The surface our binder covers is a long one. It follows an exposed strand of the target and the greasy helices beside it, then reaches into a patch of polar and aromatic loops. The target is a serine hydrolase domain-containing protein from Dinophyceae, and the binder is a 70-residue minibinder.

Here is the target: MLTSQTCDTLCQDRPILEKQFDPTVDVESVEIPEKVALLRKRLEEEGPFDVLLGFSQGCIMIHYLVGHLRREGLPVPCNLLVFFEGMHIRDQRFVELFETPVKHPSIHIFGETSPYYAYAREGRCTTKRVEEYYENPLVLTHAEGHNFPAQPPRSTEIYTIVKEQILQLRADGATPPA

And here is the starting binder: PGPVLSLLSPGGVAMKVDLDDDELTEQDAEEAPLDGEEIDEEDDSPEAIQRVLRRGRRITRRYLNPNRPQ

Co-folded model of the target and the binder:
Amino acid sequence: MLTSQTCDTLCQDRPILEKQFDPTVDVESVEIPEKVALLRKRLEEEGPFDVLLGFSQGCIMIHYLVGHLRREGLPVPCNLLVFFEGMHIRDQRFVELFETPVKHPSIHIFGETSPYYAYAREGRCTTKRVEEYYENPLVLTHAEGHNFPAQPPRSTEIYTIVKEQILQLRADGATPPA
Amino acid sequence: PGPVLSLLSPGGVAMKVDLDDDELTEQDAEEAPLDGEEIDEEDDSPEAIQRVLRRGRRITRRYLNPNRPQ
Repeated sequence: MLTSQTCDTLCQDRPILEKQFDPTVDVESVEIPEKVALLRKRLEEEGPFDVLLGFSQGCIMIHYLVGHLRREGLPVPCNLLVFFEGMHIRDQRFVELFETPVKHPSIHIFGETSPYYAYAREGRCTTKRVEEYYENPLVLTHAEGHNFPAQPPRSTEIYTIVKEQILQLRADGATPPA
Repeated sequence: PGPVLSLLSPGGVAMKVDLDDDELTEQDAEEAPLDGEEIDEEDDSPEAIQRVLRRGRRITRRYLNPNRPQ
């Protein structure tokens, strides 16, 4: 949902938003740099964090944040990125931000029956899967659709894996990587 | 240990979910089982938005919070 009046959103781009989920359509949004700057300020004021977590289009905002930080030579302000139902960036001005995968731990969780699964993970209009924006991604799938997984036992397995990674990376923060 | 910051976006909305362990209540612990209904990215009603935010907040606080046991 993108309205200009009632949401903390990208709402001024409604015609562009309606095509945002079609990977064959180029999209340009005038608000991306401003929203990235706002998010960076919030992270600086409220951090540090173990995790940045996104769902669907929220994942796209995290991609923009991470891409802009790397372009500026700045670190990502968390230990782990977690993406539920992640999607490709659509703004052609920024697609090249990920020509080289970002070296940062990430977990990517997908519902196999989601109507957006093919756009994210098949090379229909891109040469890569969205998790390939990141180096050494951990990919987890479940048999549900476009949602946070809710049906045990697979939902429990996924959340256990994610939490174990959060704890492991917190512990590794005291020990340099090999 | 640090908090988890969640950014949840139903239908293109980038929203934050604060994890503040001092703010957790027994009411949060008694929330209903996880809602398995598929999320419609194009439903921009206030009720649909709140549904996604509630799901993400619960998952983050209850299942992913490093300061809480499973």

Every structure and outcome we discuss comes from a computer prediction, with no assay behind it.

At the outset, the binder's first strand pairs with the target's backbone at Val51, Leu53 and Phe55. An acidic binder loop meets the target's Ser56, Gln57 and His146, and the binder's second helix lies against the target's Phe148 and Tyr159. We compare each mutant with the current lead, beginning with this design.

## Mutant 1: P1S and E42N

We annotate P1S with E42N as affinity-enhancing in the prediction. Binder position 1 only grazes the target's Arg170 before and after, with serine also brushing Asp50. Binder Glu42 has no lasting partner, while asparagine just reaches the target's Gln20. Such faint contacts hardly explain the gain, but this mutant becomes the current lead.

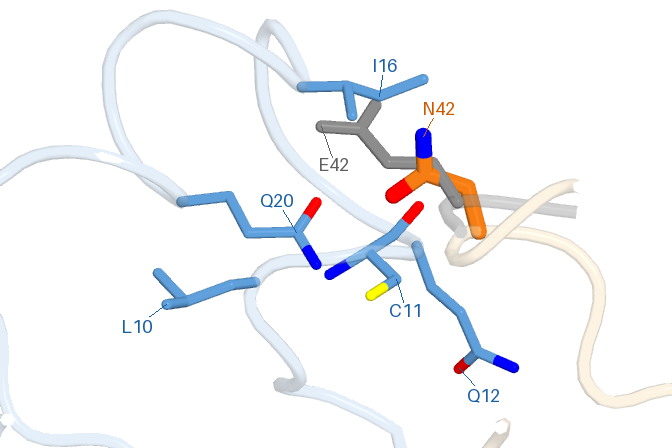
E42N near the target's Gln12, Ile16 and Gln20, with the old side chain gray, the new one orange and target residues blue. Only one of the repeated predictions is pictured each time, with dashes for its possible hydrogen bonds; the text counts only contacts that most of the models share.

## Mutant 2: K16L and E41R

As far as predicted binding goes, K16L with E41R is detrimental. Leucine at binder position 16 finds greasy company in the target's Leu39, Leu43 and Leu52. But binder Glu41 hydrogen-bonds to the target's Ser56, Gln57 and His146, and arginine gives that up while bringing positive charge near the target's Arg90. The binder shifts, and the polar losses plausibly outweigh the new packing.

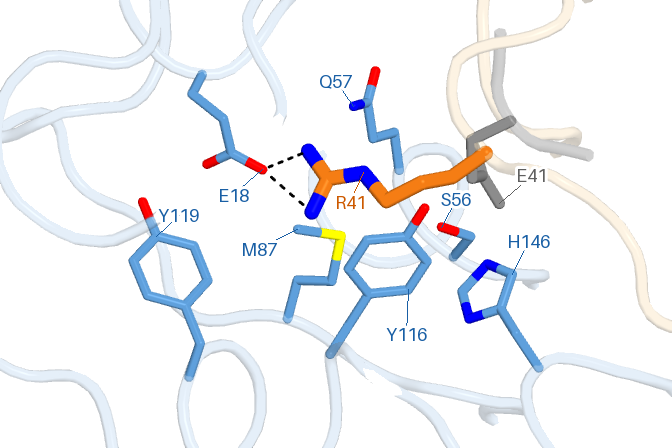
E41R among the target's Ser56, Gln57, Tyr116 and His146.

## Mutant 3: S6L and T60L

In this model, S6L with T60L appears to leave the binder better at binding the target. Both original side chains are small and polar, and merely skim the target's Leu53. Now binder Leu6 nestles against the target's Phe49 and Leu52 and pairs its backbone with Val51 and Leu53, while binder Leu60 meets the target's Leu53 and Phe84.

Notice that the strand slides: Leu6 takes over the pairing that Leu5 has in the starting design, and the binder's tip gains contacts with the target's Ile166 and Arg170. Covering more greasy surface probably helps, though we cannot divide the credit. Both leucines go forward in the new lead.

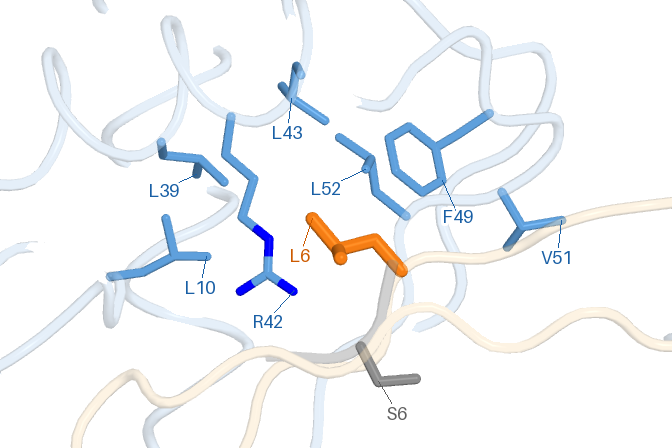
S6L beside the target's Phe49, Val51 and Leu52.

## Mutant 4: L5K and L8N

Carrying L5K and L8N, the binder is predicted to interact far more weakly than the current lead. Binder Leu5 rests on the target's Val51, and binder Leu8 sits among the target's Leu39, Met61 and Ile62 while pairing with Leu53 and Phe55. With polar replacements, the binder docks differently, Lys5 forming a salt bridge with the target's Glu28 and Asn8 touching very little. The strand seems to need its hydrophobic side chains.

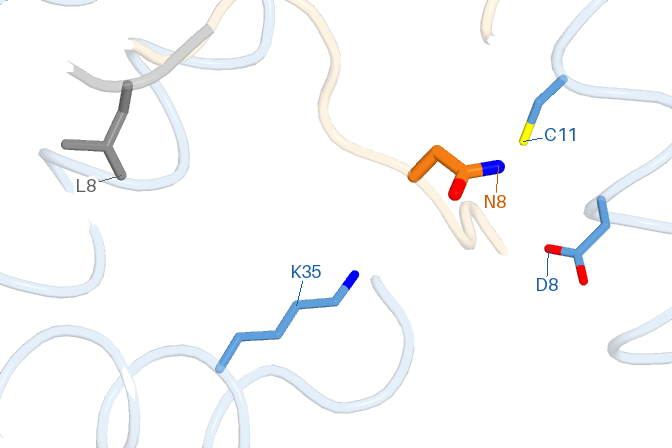
L8N near the target's Asp8, Cys11 and Lys35, with the old binder laid onto the new pose.

## Mutant 5: E38K and E41Q

For the E38K and E41Q mutant, predicted binding deteriorates. Binder Glu38 lies along the target's Gly145 and hydrogen-bonds to the backbone of His146, whereas lysine lets go. Binder Gln41 stays against the target's Tyr116 and His146 but loses the glutamate's hydrogen bonds. This region appears to prefer carboxylates, which are strong hydrogen-bond acceptors.

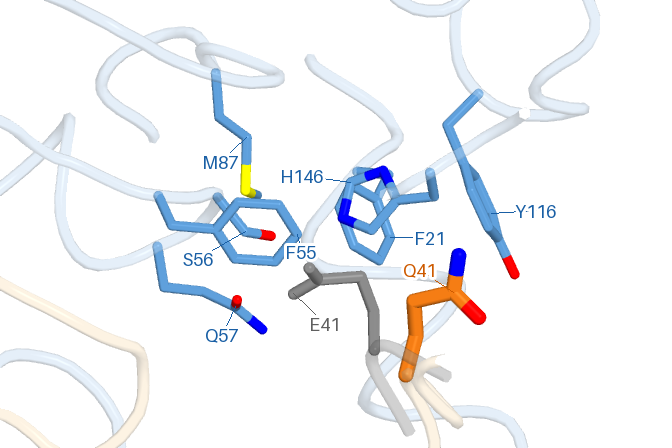
E41Q with the target's Ser56, Gln57, Tyr116 and His146.

## Mutant 6: L6V and G12D

With L6V and G12D, modelled binding falls far below the current lead. Binder Val6 loses the leucine's packing and backbone pairing, and the binder's tip releases the target's Ile166 and Arg170. Binder Asp12 reaches the target's Lys35, where glycine only brushes Cys11. The loosened strand is a likely cause, though the aspartate may contribute.

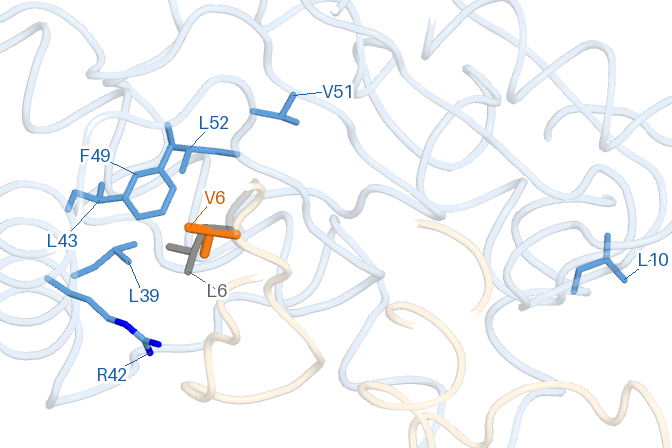
L6V near the target's Leu43, Phe49 and Leu52.

## Mutant 7: L6V and K16P

Our predicted annotation for L6V with K16P is strongly affinity-reducing. Binder Val6 touches the target's Leu53 but gives up Phe49, Leu52 and the backbone pairing as the binder shifts. Binder Pro16 cannot keep the lysine's hydrogen bond to the backbone of the target's Glu46, and proline generally suits strands poorly. Either replacement could be responsible.

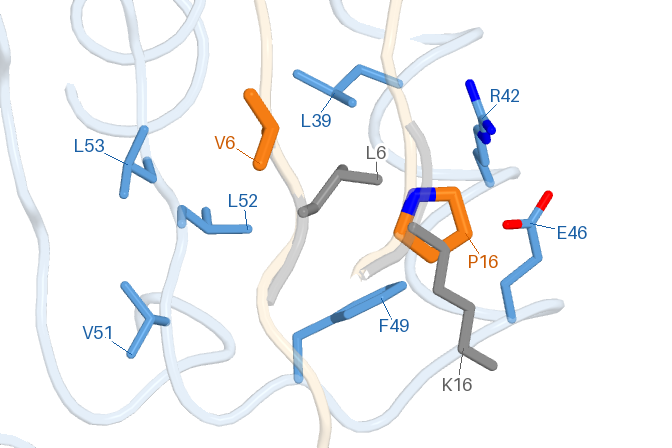
L6V and K16P by the target's Glu46, Phe49, Leu52 and Leu53.

## Mutant 8: V4L and N65D

For computed binding, V4L with N65D is about neutral. Binder Leu4, like valine, touches the target's Phe49 and bonds through its backbone to Asp50 and Val51. Binder Asp65 keeps the backbone hydrogen bond to the target's Lys163. These positions work largely through the main chain, which may explain their tolerance. We keep the current lead.

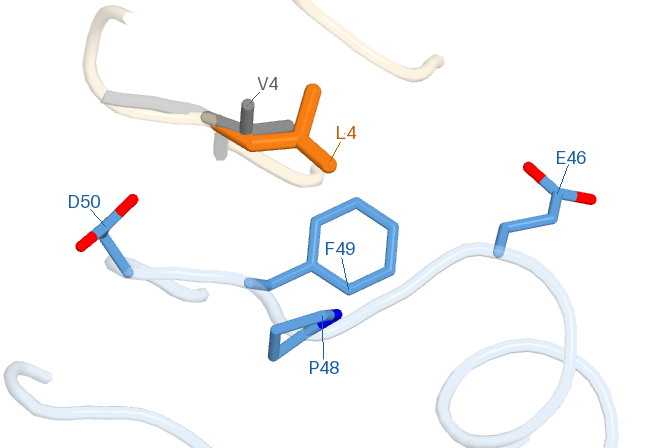
V4L beside the target's Pro48, Phe49 and Asp50.

## Mutant 9: E37L, D40V and R55Q

E37L, D40V and R55Q together appear, in the model, to leave the binder worse at binding. Binder Glu37 loses a glancing touch on the target's Asn147, and binder position 40 has no lasting partner either way. Binder Gln55 drops the arginine's hydrogen bond to Asn147, and nearby loop contacts fade too. Making this loop greasier may unsettle it, but we cannot isolate a cause.

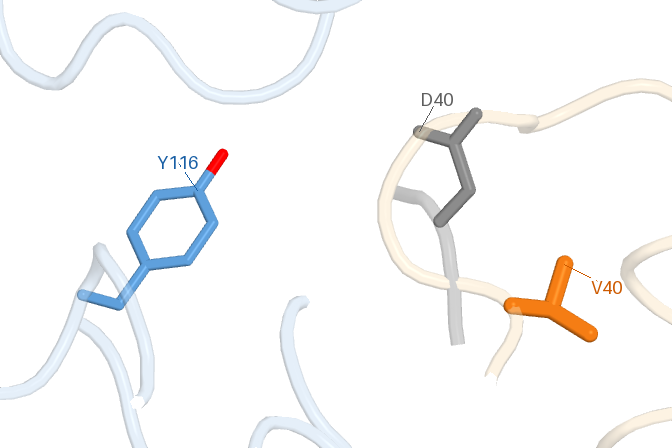
D40V with the target's Tyr116.

## Mutant 10: E37L and E38Y

With E37L and E38Y, the expected interaction is much weaker than the current lead's. Binder Leu37 now reaches the target's Phe148, but binder Tyr38 only skims His146, losing the glutamate's hydrogen bond. The binder shifts and its tip leaves the target's Arg170. A bulky ring seems a poor substitute for that polar attachment.

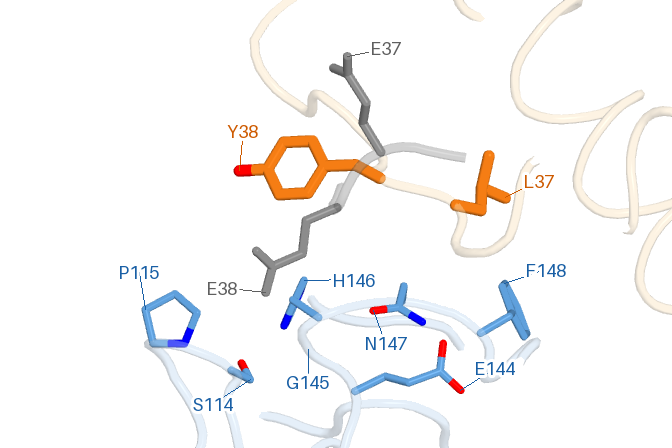
E38Y and E37L along the target's Gly145, His146, Asn147 and Phe148.

## Mutant 11: S9N and Y63I

For S9N with Y63I, predicted binding deteriorates sharply. Binder Asn9 makes the same faint contacts as serine, around the target's Gln57. Binder Ile63 keeps the tyrosine's partner, the target's Tyr159, and adds Val162 and Lys163. Yet the binder shifts, losing its backbone pairing between Val4 and the target's Asp50. The replaced residues' own contacts do not explain this result.

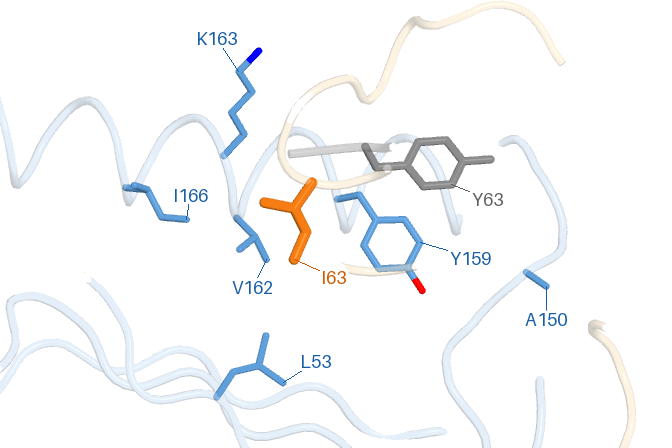
Y63I near the target's Tyr159, Val162 and Lys163.

## Mutant 12: S1P, E30A and R55Q

With S1P, E30A and R55Q, modelled binding improves over the current lead. Restoring proline at binder position 1 preserves the backbone hydrogen bond to the target's Arg170, and binder position 30 stays clear of the target. Binder Gln55 trades the arginine's bond to the target's Asn147 for contact with Phe148. R55Q also appears in mutant 9, so its company evidently matters, and the source of the gain is uncertain. All three replacements go forward.

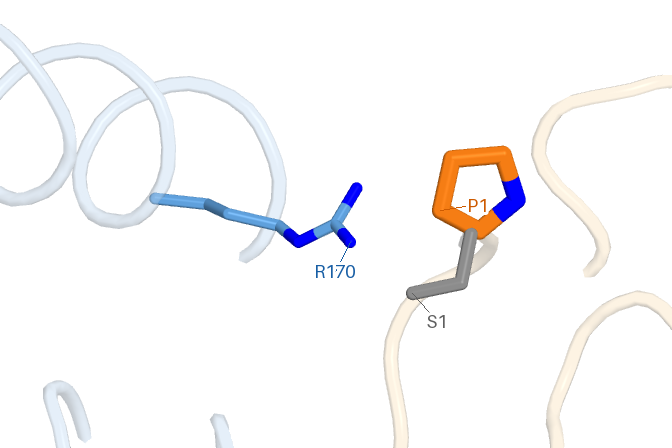
S1P beside the target's Arg170.

## Mutant 13: L6V, Y63E and Q70E

We annotate L6V, Y63E and Q70E as strongly affinity-reducing in the prediction. This time binder Val6 keeps the leucine's packing and pairing, and adds the target's Leu43. Binder Glu63 still touches the target's Tyr159, and position 70 remains marginal. The contacts offer little explanation, although replacing an aromatic ring with a charge beside Tyr159 could be costly.

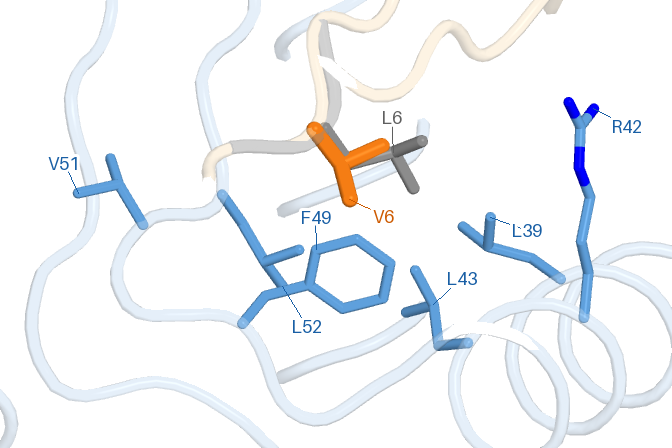
L6V against the target's Leu43, Phe49 and Leu52.

## Mutant 14: P3E and E41P

As far as predicted binding goes, P3E with E41P is very detrimental. Binder Pro3 leans on the target's Ile166 and Arg170, while glutamate moves to Phe49 as the strand shifts. Binder Pro41 keeps a backbone bond to the target's Gln57 but has no side chain able to bond with Ser56 or His146. Two separate parts of the interface are disturbed, and both may matter.

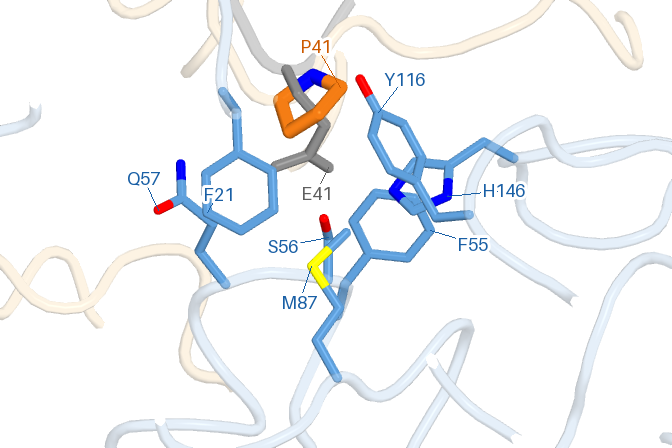
E41P among the target's Ser56, Gln57, Met87 and Tyr116.

## Mutant 15: N42D and L64R

In this model, N42D with L64R leaves the binder far worse at binding. In the current lead, binder Asn42 touches the target's Gln20 and hydrogen-bonds to the backbone of Phe21. Aspartate loses both and sits near the like-charged Glu18. Binder Arg64 abandons the leucine's packing with the target's Tyr159 and Val162, only grazing Lys163. Each new charge looks poorly placed.

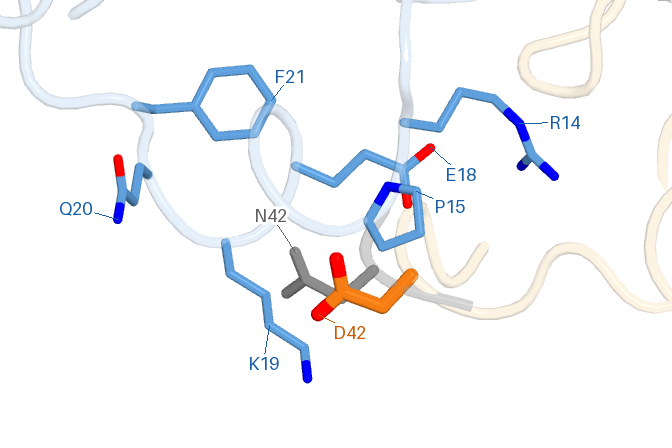
N42D near the target's Glu18, Gln20 and Phe21.

## Mutant 16: E37S and L60F

Carrying E37S and L60F, the binder is expected to hold the target more weakly than the current lead does. Binder position 37 remains peripheral. Binder Phe60 keeps the target's Leu53 and adds Phe84, Phe148 and Tyr159, so more contact need not mean a better design. The ring may crowd the site, or Glu37 may matter in ways its contacts do not show.

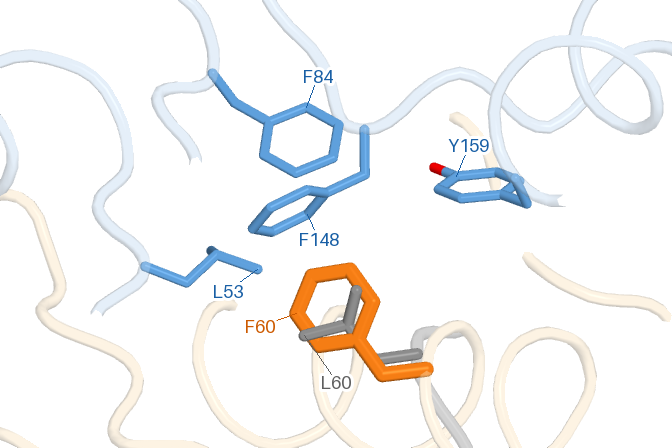
L60F among the target's Leu53, Phe84, Phe148 and Tyr159.

## Mutant 17: G2W, E41Q and Q50M

For the G2W, E41Q and Q50M mutant, computed binding drops steeply. Binder Trp2 loses the glycine's backbone bond to the target's Arg170. Binder Gln41 bonds to the target's Ser56 and His146 here, but no longer to Gln57, and binder position 50 stays out of contact. Bulk at the tip and the missing charge at position 41 are both plausible causes.

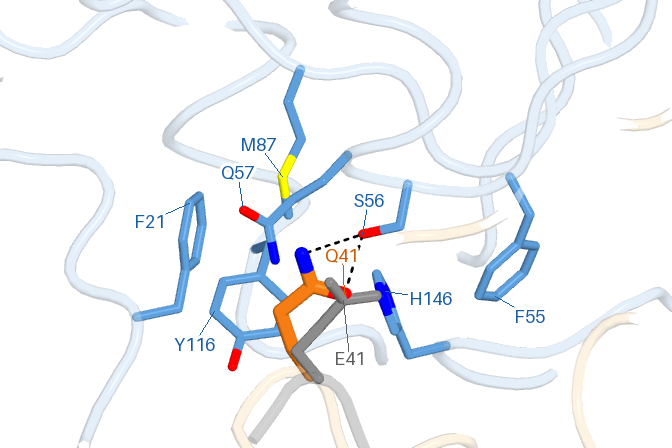
E41Q with the target's Phe21, Ser56, Gln57 and His146.

## Mutant 18: G2P, L6V and V13P

With G2P, L6V and V13P, predicted binding falls well below the current lead. Binder Pro2 keeps the bond to the target's Arg170, and binder Val6 retains its packing and pairing. Binder Pro13 loses the valine's contact with the target's Thr9 and may distort the second strand. These modest contact changes do not fully account for so large a drop.

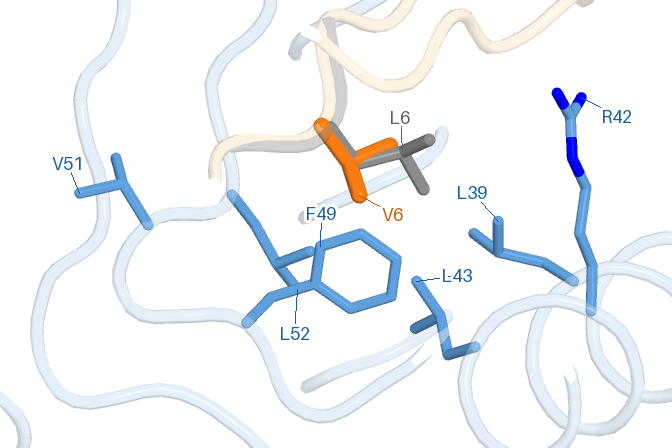
L6V beside the target's Leu43, Phe49, Val51 and Leu52.

## The resulting design

The best design overall is mutant 12, which differs from the start by S6L, E30A, E42N, R55Q and T60L. It is predicted to bind far better than the starting binder, with a confidently modelled interface.

Its sequence is: PGPVLLLLSPGGVAMKVDLDDDELTEQDAAEAPLDGEEIDENDDSPEAIQRVLRQGRRILRRYLNPNRPQ

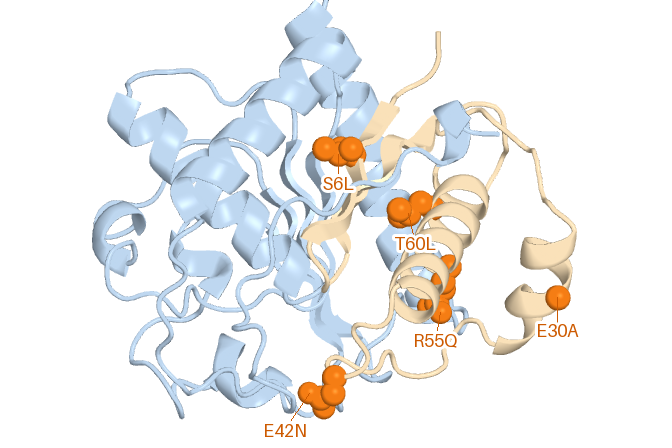
The whole final complex, with the target pale blue, the binder pale orange and the side chains that differ from the start as orange spheres.

So what does this target want? Since replacements always come in groups, our answers are inferences. The predictions favor a binder strand paired with the target from Asp50 to Phe55, with hydrophobic side chains at binder positions 5, 6 and 8. Leucine is preferred at position 6: every mutant with valine there fares far worse, even when its contacts survive. The predictions also favor keeping Gly2 and Pro3 by the target's Arg170, and avoiding proline in the second strand.

In the binder's loop, they favor glutamate at position 38 for the backbone of the target's His146, and at position 41 for Ser56, Gln57 and His146. Every mutant that alters either loses ground, as do those altering Glu37. At position 42, near the target's Glu18, neutral asparagine is preferred over an acid.

On the binder's second helix, the predictions favor Leu60, Tyr63 and Leu64 against the target's Leu53, Tyr159 and Val162. They argue against putting charges on that face, or adding bulk simply to touch more of the target.